Minibinder design against a bacterial DUF4188 domain-containing protein

The target was a DUF4188 domain-containing protein from bacteria.

Target sequence: MAKINKNRITSVADKDFVVFLIGMRINNWFAIHHWLPVFLAMGKMLPELYKNPDLGFKSYEMGFGRTIILIQYWENTDKLIAYAKAKDSEHLPAWKAFNKAAMKTSAVGIWHETYVIDKSKTENIYVNMPPFGFGKVGEIQPAQGKRNSAAQRLGE

Starting binder sequence: HERALRRAYRNLQRALRRTFDYQVQNGVEDIEEDPELQRLIREVPTAHRRFKRASDRAARARAAQ

The two are predicted to dock like this:
């Protein structure tokens, strides 16, 4: 069983950051020859980021279903963009295959969304959770007193 | 039949998640250099075939009603 924090906690950001959502949707489960390479390519993109913190990647979470989502936390947009450009310039098969997947067939969809976060306009809460999401990035604090409610955590 | 279909679907998803988690957690960038990752990847087509068969059986059962 994963180690959980049994307290009610929040993770406080000391600077602005980026949430990058990237993923794929398996539109036709029977077309495994179209979607399996895309899935493997998505997995290949993460190991280098995990080993090289100077690239600006902080952590990820993965949601799994027909639509597969990676939630990534990045230091800033400059580092995220520089990484994407470097991989595109290197013509790495995994990056290239992922970005071109939907151009070849409708059996798989790809997507991403980038959100630049003002640290003062965010809040989070974790109860009986292992390290998760932004809780792996910011500074853990008790969710009590001046941090007890979502409105208080948002500065409202 | 619907129960079997849901089970086959979950097994396929589990095979995919194991493969992804292994690749990321062990820092594998070259599949051809990691026999365990190769094994996990091979389990995906197997689970997919079982899912496809379960899907076909459920469809036939619905058509027979």
């Amino acid at each position: 069983m994963a180690k959980i924090n049994k307290n009610r906690i929040t993770s406080v950001a000391d600077k602005d950051f980026v949430v990058f959502l990237i993923g794929m949707r398996i539109n036709n489960w029977f077309a495994i020859h179209h979607w399996l390479p895309v899935f493997l390519a998505m997995g290949k993109m993460l190991p280098e980021l995990y080993k090289n913190p100077d690239l600006g990647f902080k952590s990820y979470e993965m949601g799994f279903g027909r639509t597969i989502i990676l939630i990534q936390y990045w230091e800033n947009t400059d580092k995220l963009i520089a990484y994407a450009k470097a991989k595109d310039s290197e013509h790495l098969p995994a990056w290239k295959a992922f970005n071109k997947a939907a151009m070849k067939t409708s059996a798989v969809g790809i997507w991403h969304e980038t959100y630049v976060i003002d640290k003062s306009k965010t809040e989070n809460i974790y109860v009986n959770m292992p390290p998760f999401g932004f809780g792996k990035v910011g500074e853990i604090q008790p969710a009590q007193g001046k941090r007890n409610s979502a409105a208080q955590r948002l500065g409202e | 039949h619907e129960r079997a279909l849901r089970r086959a679907y979950r097994n396929l998803q589990r095979a995919l998640r194991r493969t992804f988690d292994y690749q990321v957690q062990n820092g594998v960038e070259d599949i051809e250099e990691d026999p365990e990752l190769q094994r996990l990847i091979r389990e995906v087509p197997t689970a997919h075939r079982r899912f496809k068969r379960a899907s076909d059986r459920a469809a036939r059962a619905r058509a027979a009603q």

All structures and binding effects described here were predicted by computation, and none was measured.

The first variant, L16F, was predicted to be harmful and was not kept. Leu16, in the binder's first helix, had nestled among the target's Trp29, Trp35, Phe39 and Phe64. With phenylalanine there, the binder could not be placed reliably on the target. The larger, stiffer ring may not have fitted between those aromatic side chains.

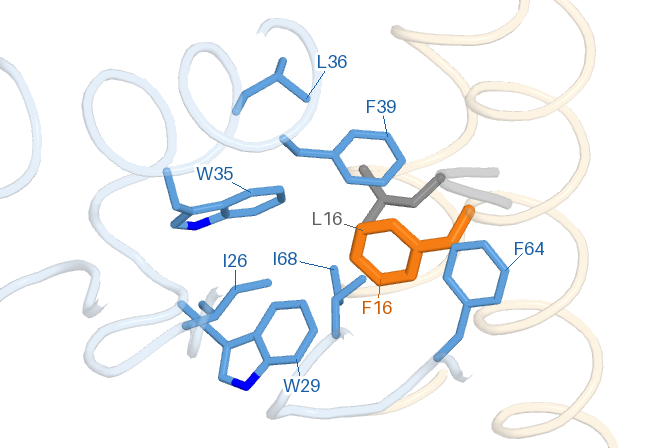
L16F near target Trp29, Trp35, Phe39 and Phe64, with the old side chain in gray, the new one in orange and target residues in blue. Only one of the repeated predictions is pictured each time, with dashes for its possible hydrogen bonds; the text counts only contacts that most of the models share.

With F20Q+I31S, computed binding went down, and the pair was dropped. Phe20, also in the first helix, had filled a largely hydrophobic pocket formed by target Phe39, Met42, Gly43, Leu46, Tyr60, Met62 and Leu70. Ile31, in the binder's loop, had rested against target Lys44. Both replacements were smaller and polar, and no dependable model of the complex emerged. This variant alone could not show which mattered more.

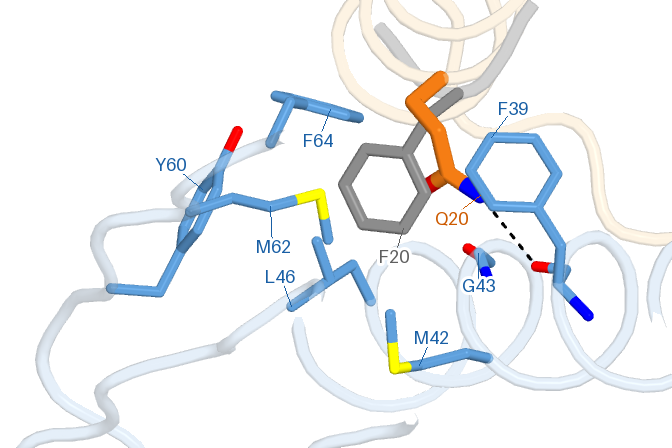
F20Q beside target Phe39, Met42, Leu46, Tyr60 and Met62.

L12E was predicted to be harmless but brought no gain, so Leu12 stayed. Glutamate lay against target Trp29 as leucine had, with small contact changes elsewhere. This first-helix position was probably exposed enough for the carbon chain to meet the ring while the charge stayed in water.

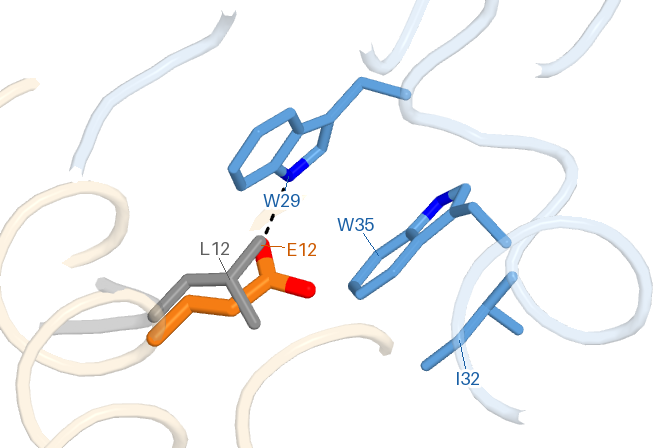
L12E beside target Trp29, Ile32 and Trp35.

V24I+E29I left the modelled interaction about as strong as before and was not adopted. At the end of the first helix, Ile24 kept valine's contacts with target Leu46 and Tyr60 and also reached Pro47 and Tyr50. In the loop, Glu29 had only grazed target Pro47 and Glu48, whereas Ile29 formed a backbone hydrogen bond to Lys44. The added contacts brought no net benefit.

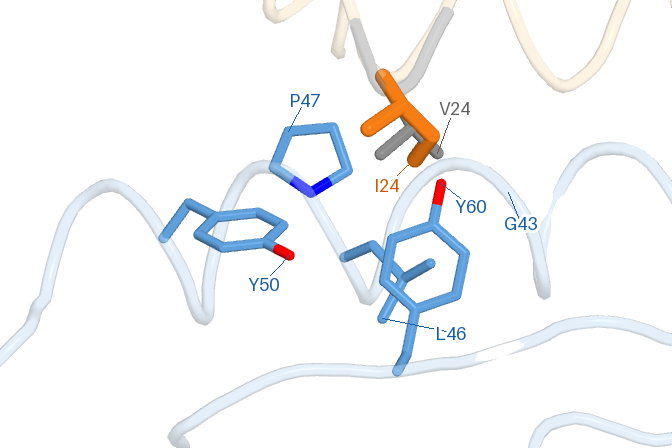
V24I near target Leu46, Pro47, Tyr50 and Tyr60.

Y9L was expected to enhance affinity, and this variant became the best design so far. Tyrosine and leucine at this first-helix position both leaned on target Trp29, so the contacts did not explain the gain. Leucine may have fitted the ring better, or helped through its stronger tendency to form a helix.

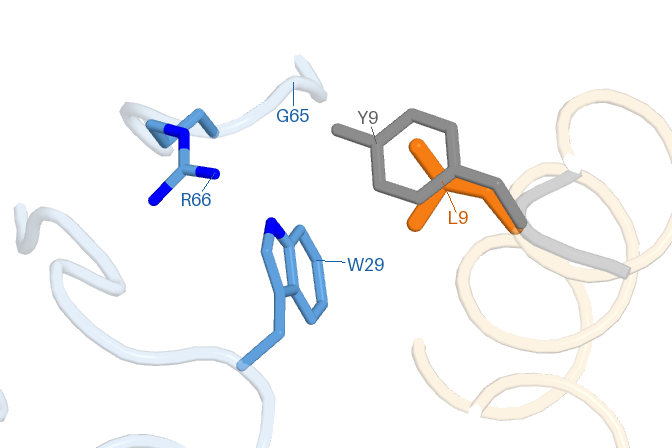
Y9L near target Trp29, Gly65 and Arg66.

The modelled interaction got weaker with V44M, which was discarded. Val44, in the binder's second helix, had sat against target Leu36, and with methionine the binding arrangement became uncertain. Both residues are hydrophobic, so the likelier problem was a long side chain in a space suited to a short one.

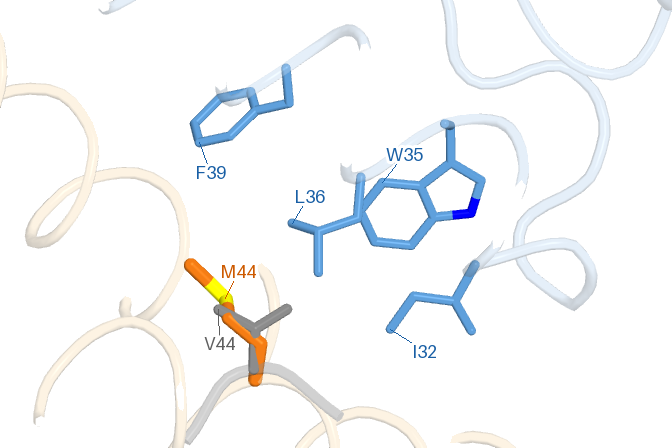
V44M near target Ile32, Trp35, Leu36 and Phe39.

R17P was expected to reduce affinity and was rejected. Arg17 had touched target Phe64 and donated a hydrogen bond to the backbone of Met62. Proline kept the Phe64 contact but lost the hydrogen bond, and binder Gln13 slipped off Phe64, although a few contacts appeared elsewhere. Lacking a backbone NH, proline probably also strained the middle of the first helix.

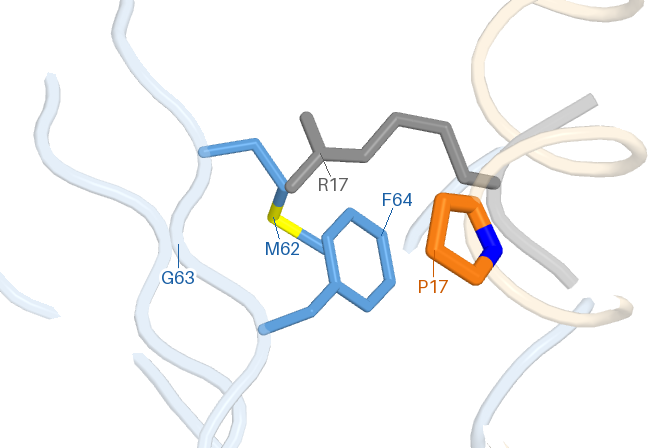
R17P beside target Met62, Gly63 and Phe64.

The I41V+K52W variant was expected to be a weaker binder and was set aside. Both second-helix positions kept their target partners, Leu40 for residue 41 and Phe30 for residue 52. Binder Asp21 gained a hydrogen bond to target Tyr60, while binder Gln23 and Ile31 lost touch with target Lys44. Valine may have covered Leu40 less well, or tryptophan may have been too bulky, but the two effects could not be separated.

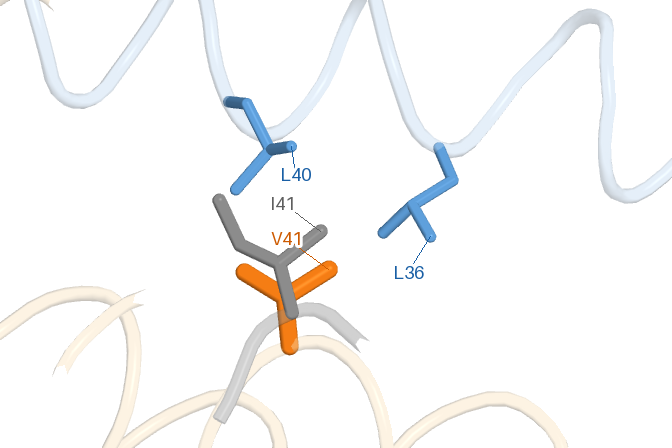
I41V beside target Leu36 and Leu40.

Computed binding went up with E29L, which joined Y9L in the best design so far. Glu29 in the binder's loop had merely brushed target Pro47, Glu48 and Lys51, whereas leucine settled against them. It plausibly covered the proline ring and the carbon portions of the charged side chains, while removing a negative charge near Glu48. Isoleucine here had brought no gain alongside V24I, so either side-chain shape mattered or that second substitution had masked a benefit.

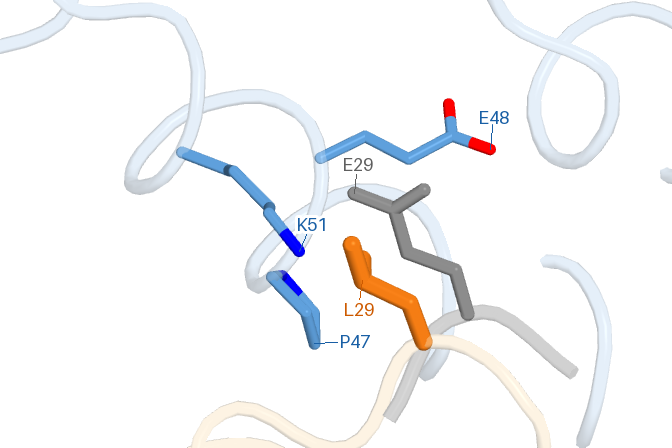
E29L beside target Pro47, Glu48 and Lys51.

F20Q on its own made the modelled interaction much weaker, and Phe20 was retained. As in the earlier pair, the complex could no longer be modelled with confidence, this time without any change at Ile31. A polar amide was probably a poor replacement for the ring that had been buried among target Phe39, Met42, Leu46, Tyr60, Met62 and Leu70.

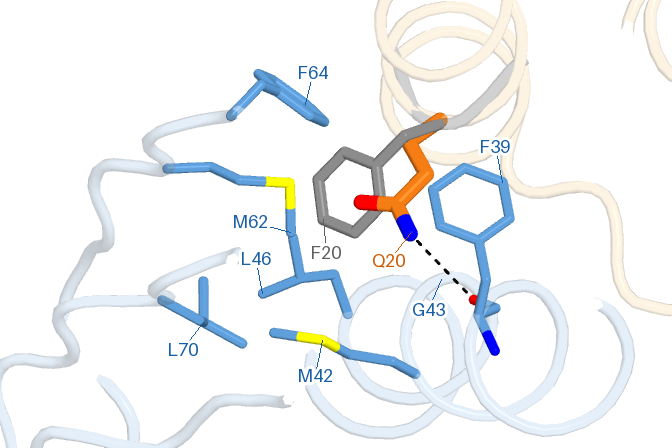
F20Q among target Phe39, Met42, Leu46, Met62 and Leu70.

Q13G+H48Y was predicted to be very harmful and was not carried forward. In the first helix, glycine gave up most of Gln13's contact with target Phe64. In the second, Tyr48 still lay against target Phe30 and Ile32, but it hydrogen-bonded to the backbone of Phe30 where His48 had bonded to that of Trp29. Glycine's tendency to loosen helices, tyrosine's greater size, or both could have been responsible.

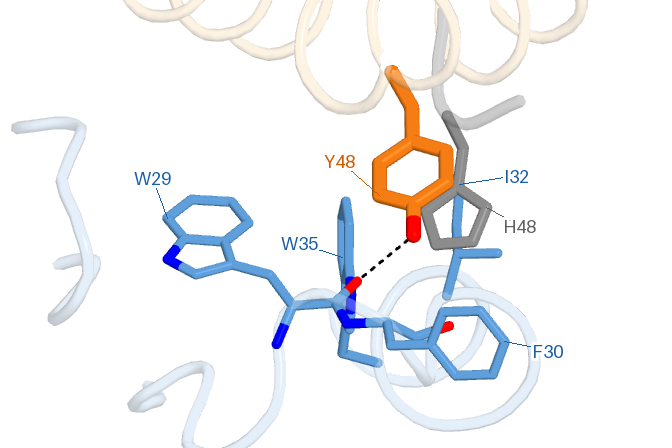
H48Y near target Trp29, Phe30, Ile32 and Trp35.

N26H left computed binding essentially unchanged, and Asn26 stayed. Asparagine, at the tip of the first helix, had no lasting contact with the target, and histidine only skimmed target Lys51. The position seemed too peripheral for this exchange to matter.

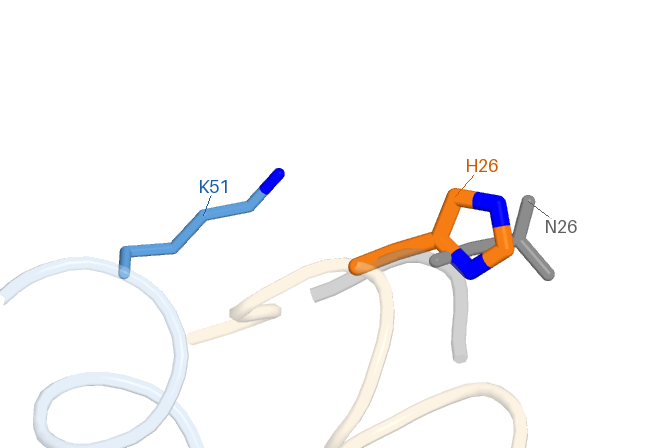
N26H near target Lys51.

Q13K+F51Y was predicted to be helpful, and both substitutions entered the best design so far. Lys13 kept glutamine's contact with target Phe64 and also reached Trp29, an aromatic setting that can suit lysine's long chain and positive charge. Tyr51, in the second helix, met target Trp29 and Phe30 just as phenylalanine had. Nearby, binder His48 gained a hydrogen bond to the backbone of Phe30, while binder Lys52 lost contact with that residue. Neither substitution could be credited alone.

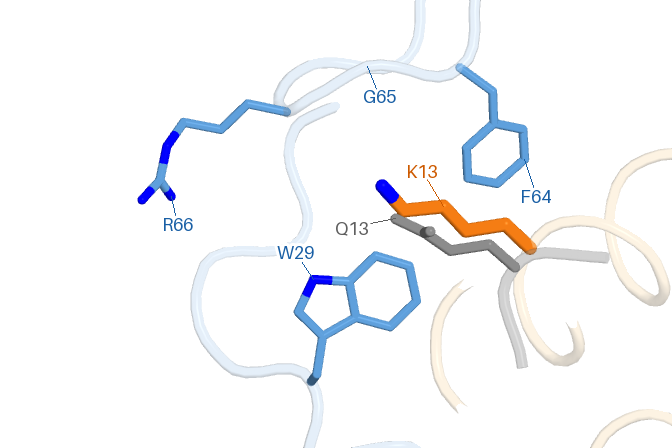
Q13K near target Trp29, Phe64, Gly65 and Arg66.

With L16Y+L29E, computed binding went down sharply, and neither was kept. The pair put a large ring where Leu16 had fitted among target Trp29, Trp35, Phe39 and Phe64, and it restored the original glutamate where Leu29 had touched target Pro47. No trustworthy bound structure was obtained. Either change could have contributed, since one resembled L16F and the other undid a predicted gain.

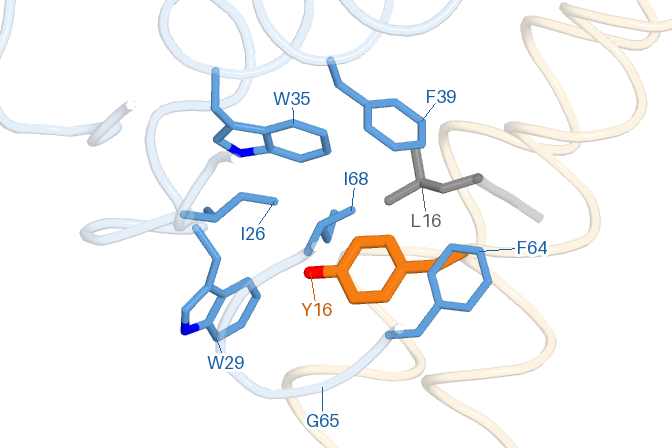
L16Y near target Trp29, Trp35, Phe39 and Phe64.

L16Y alone was also expected to reduce affinity greatly and was rejected. The binder again lacked a well-defined position on the target, so tyrosine was enough to cause a large loss even with Leu29 in place. Together with L16F, this suggested that the hollow between target Trp29, Trp35, Phe39 and Phe64 had room for leucine but not for a ring.

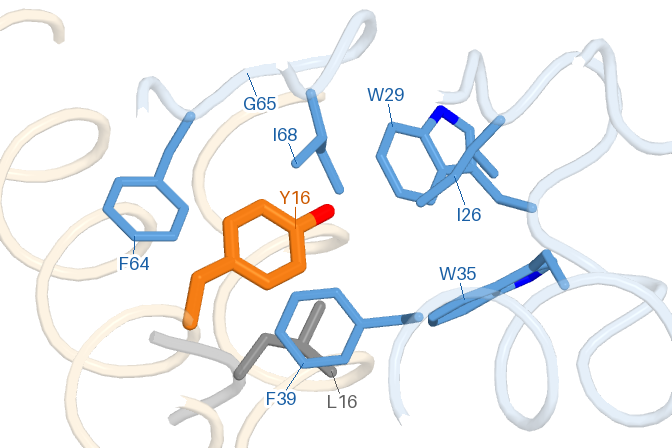
L16Y with target Ile26, Trp29, Trp35, Phe39 and Phe64.

The modelled interaction got stronger with G27E+D30E, and this variant became the best design so far. In the binder's loop, Gly27 had made only glancing contact with target Pro47 and Lys51, and Asp30 had no steady partner. Glu27 now formed a salt bridge with target Lys51, and Glu30 formed one with Lys44. Glutamate is longer than aspartate, which may explain the new reach at position 30. Binder Leu29 also gained a backbone hydrogen bond to Lys44, and binder Pro45 met target Ile32, while Phe20 lost contact with target Met42. Charge pairing was a plausible cause of the gain, though the share of each substitution was unknown.

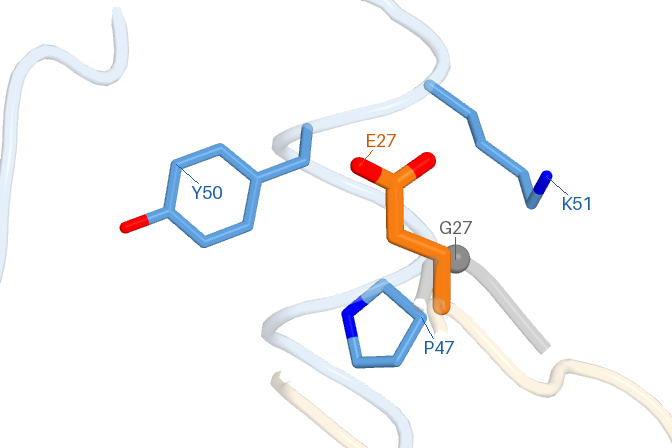
G27E near target Pro47, Tyr50 and Lys51.

Q23M+N26H was expected to give a much weaker binder and was dropped. Met23, in the first helix, pressed against target Leu40, Gly43 and Lys44, which glutamine had touched only lightly, while His26 found no steady partner. The salt bridge from binder Glu30 to target Lys44 disappeared, as did a contact from binder Lys52 to target Phe30. Because N26H had been neutral in an earlier design, methionine was the likelier cause, perhaps by crowding Lys44, but it was never tried alone.

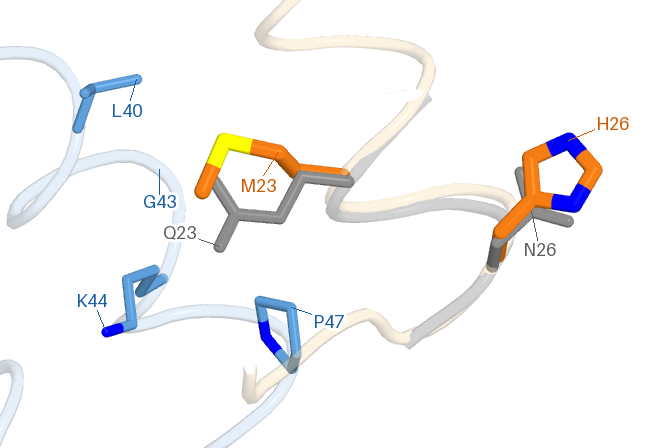
Q23M+N26H near target Leu40, Gly43, Lys44 and Pro47.

The best design overall carried Y9L+Q13K+G27E+E29L+D30E+F51Y. It was expected to be a much stronger binder than the starting design, and its interface was modelled with confidence.

Final binder sequence: HERALRRALRNLKRALRRTFDYQVQNEVLEIEEDPELQRLIREVPTAHRRYKRASDRAARARAAQ

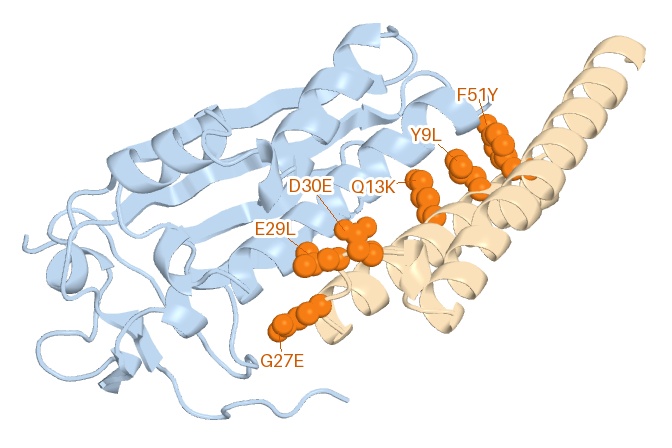
The final complex, with the target in pale blue, the binder in pale orange and the side chains that differ from the start as orange spheres.

Taken together, the predictions favored a first helix that fitted the target's hydrophobic surface closely. Binder Phe20 belonged in the pocket around target Phe39, Leu46, Tyr60, Met62 and Leu70, with binder Val24 at its edge and Leu16 among target Trp29, Trp35, Phe39 and Phe64. Leucine was preferred to tyrosine at position 9, while position 12 tolerated a charge. Long, positively charged side chains at 13 and 17 lay well against target Phe64, although Lys13 was tested only together with Tyr51.

In the loop, the predictions favored leucine at 29 over target Pro47, flanked by a pair of glutamates at 27 and 30 facing target Lys51 and Lys44. In the second helix, they supported keeping Ile41 against target Leu40, a compact Val44 against target Leu36, and His48 hydrogen-bonded to the target backbone at Trp29 and Phe30, with an aromatic residue at 51 close by.

The changes to avoid, by these predictions, were rings at 16, a polar residue such as glutamine at 20, proline at 17 and methionine at 44. Glycine at 13, methionine at 23, valine at 41, tyrosine at 48 and tryptophan at 52 were also suspect, but each appeared only in a pair. Added contacts did not reliably raise computed binding, and the predictions favored preserving the hydrophobic core while refining its edges.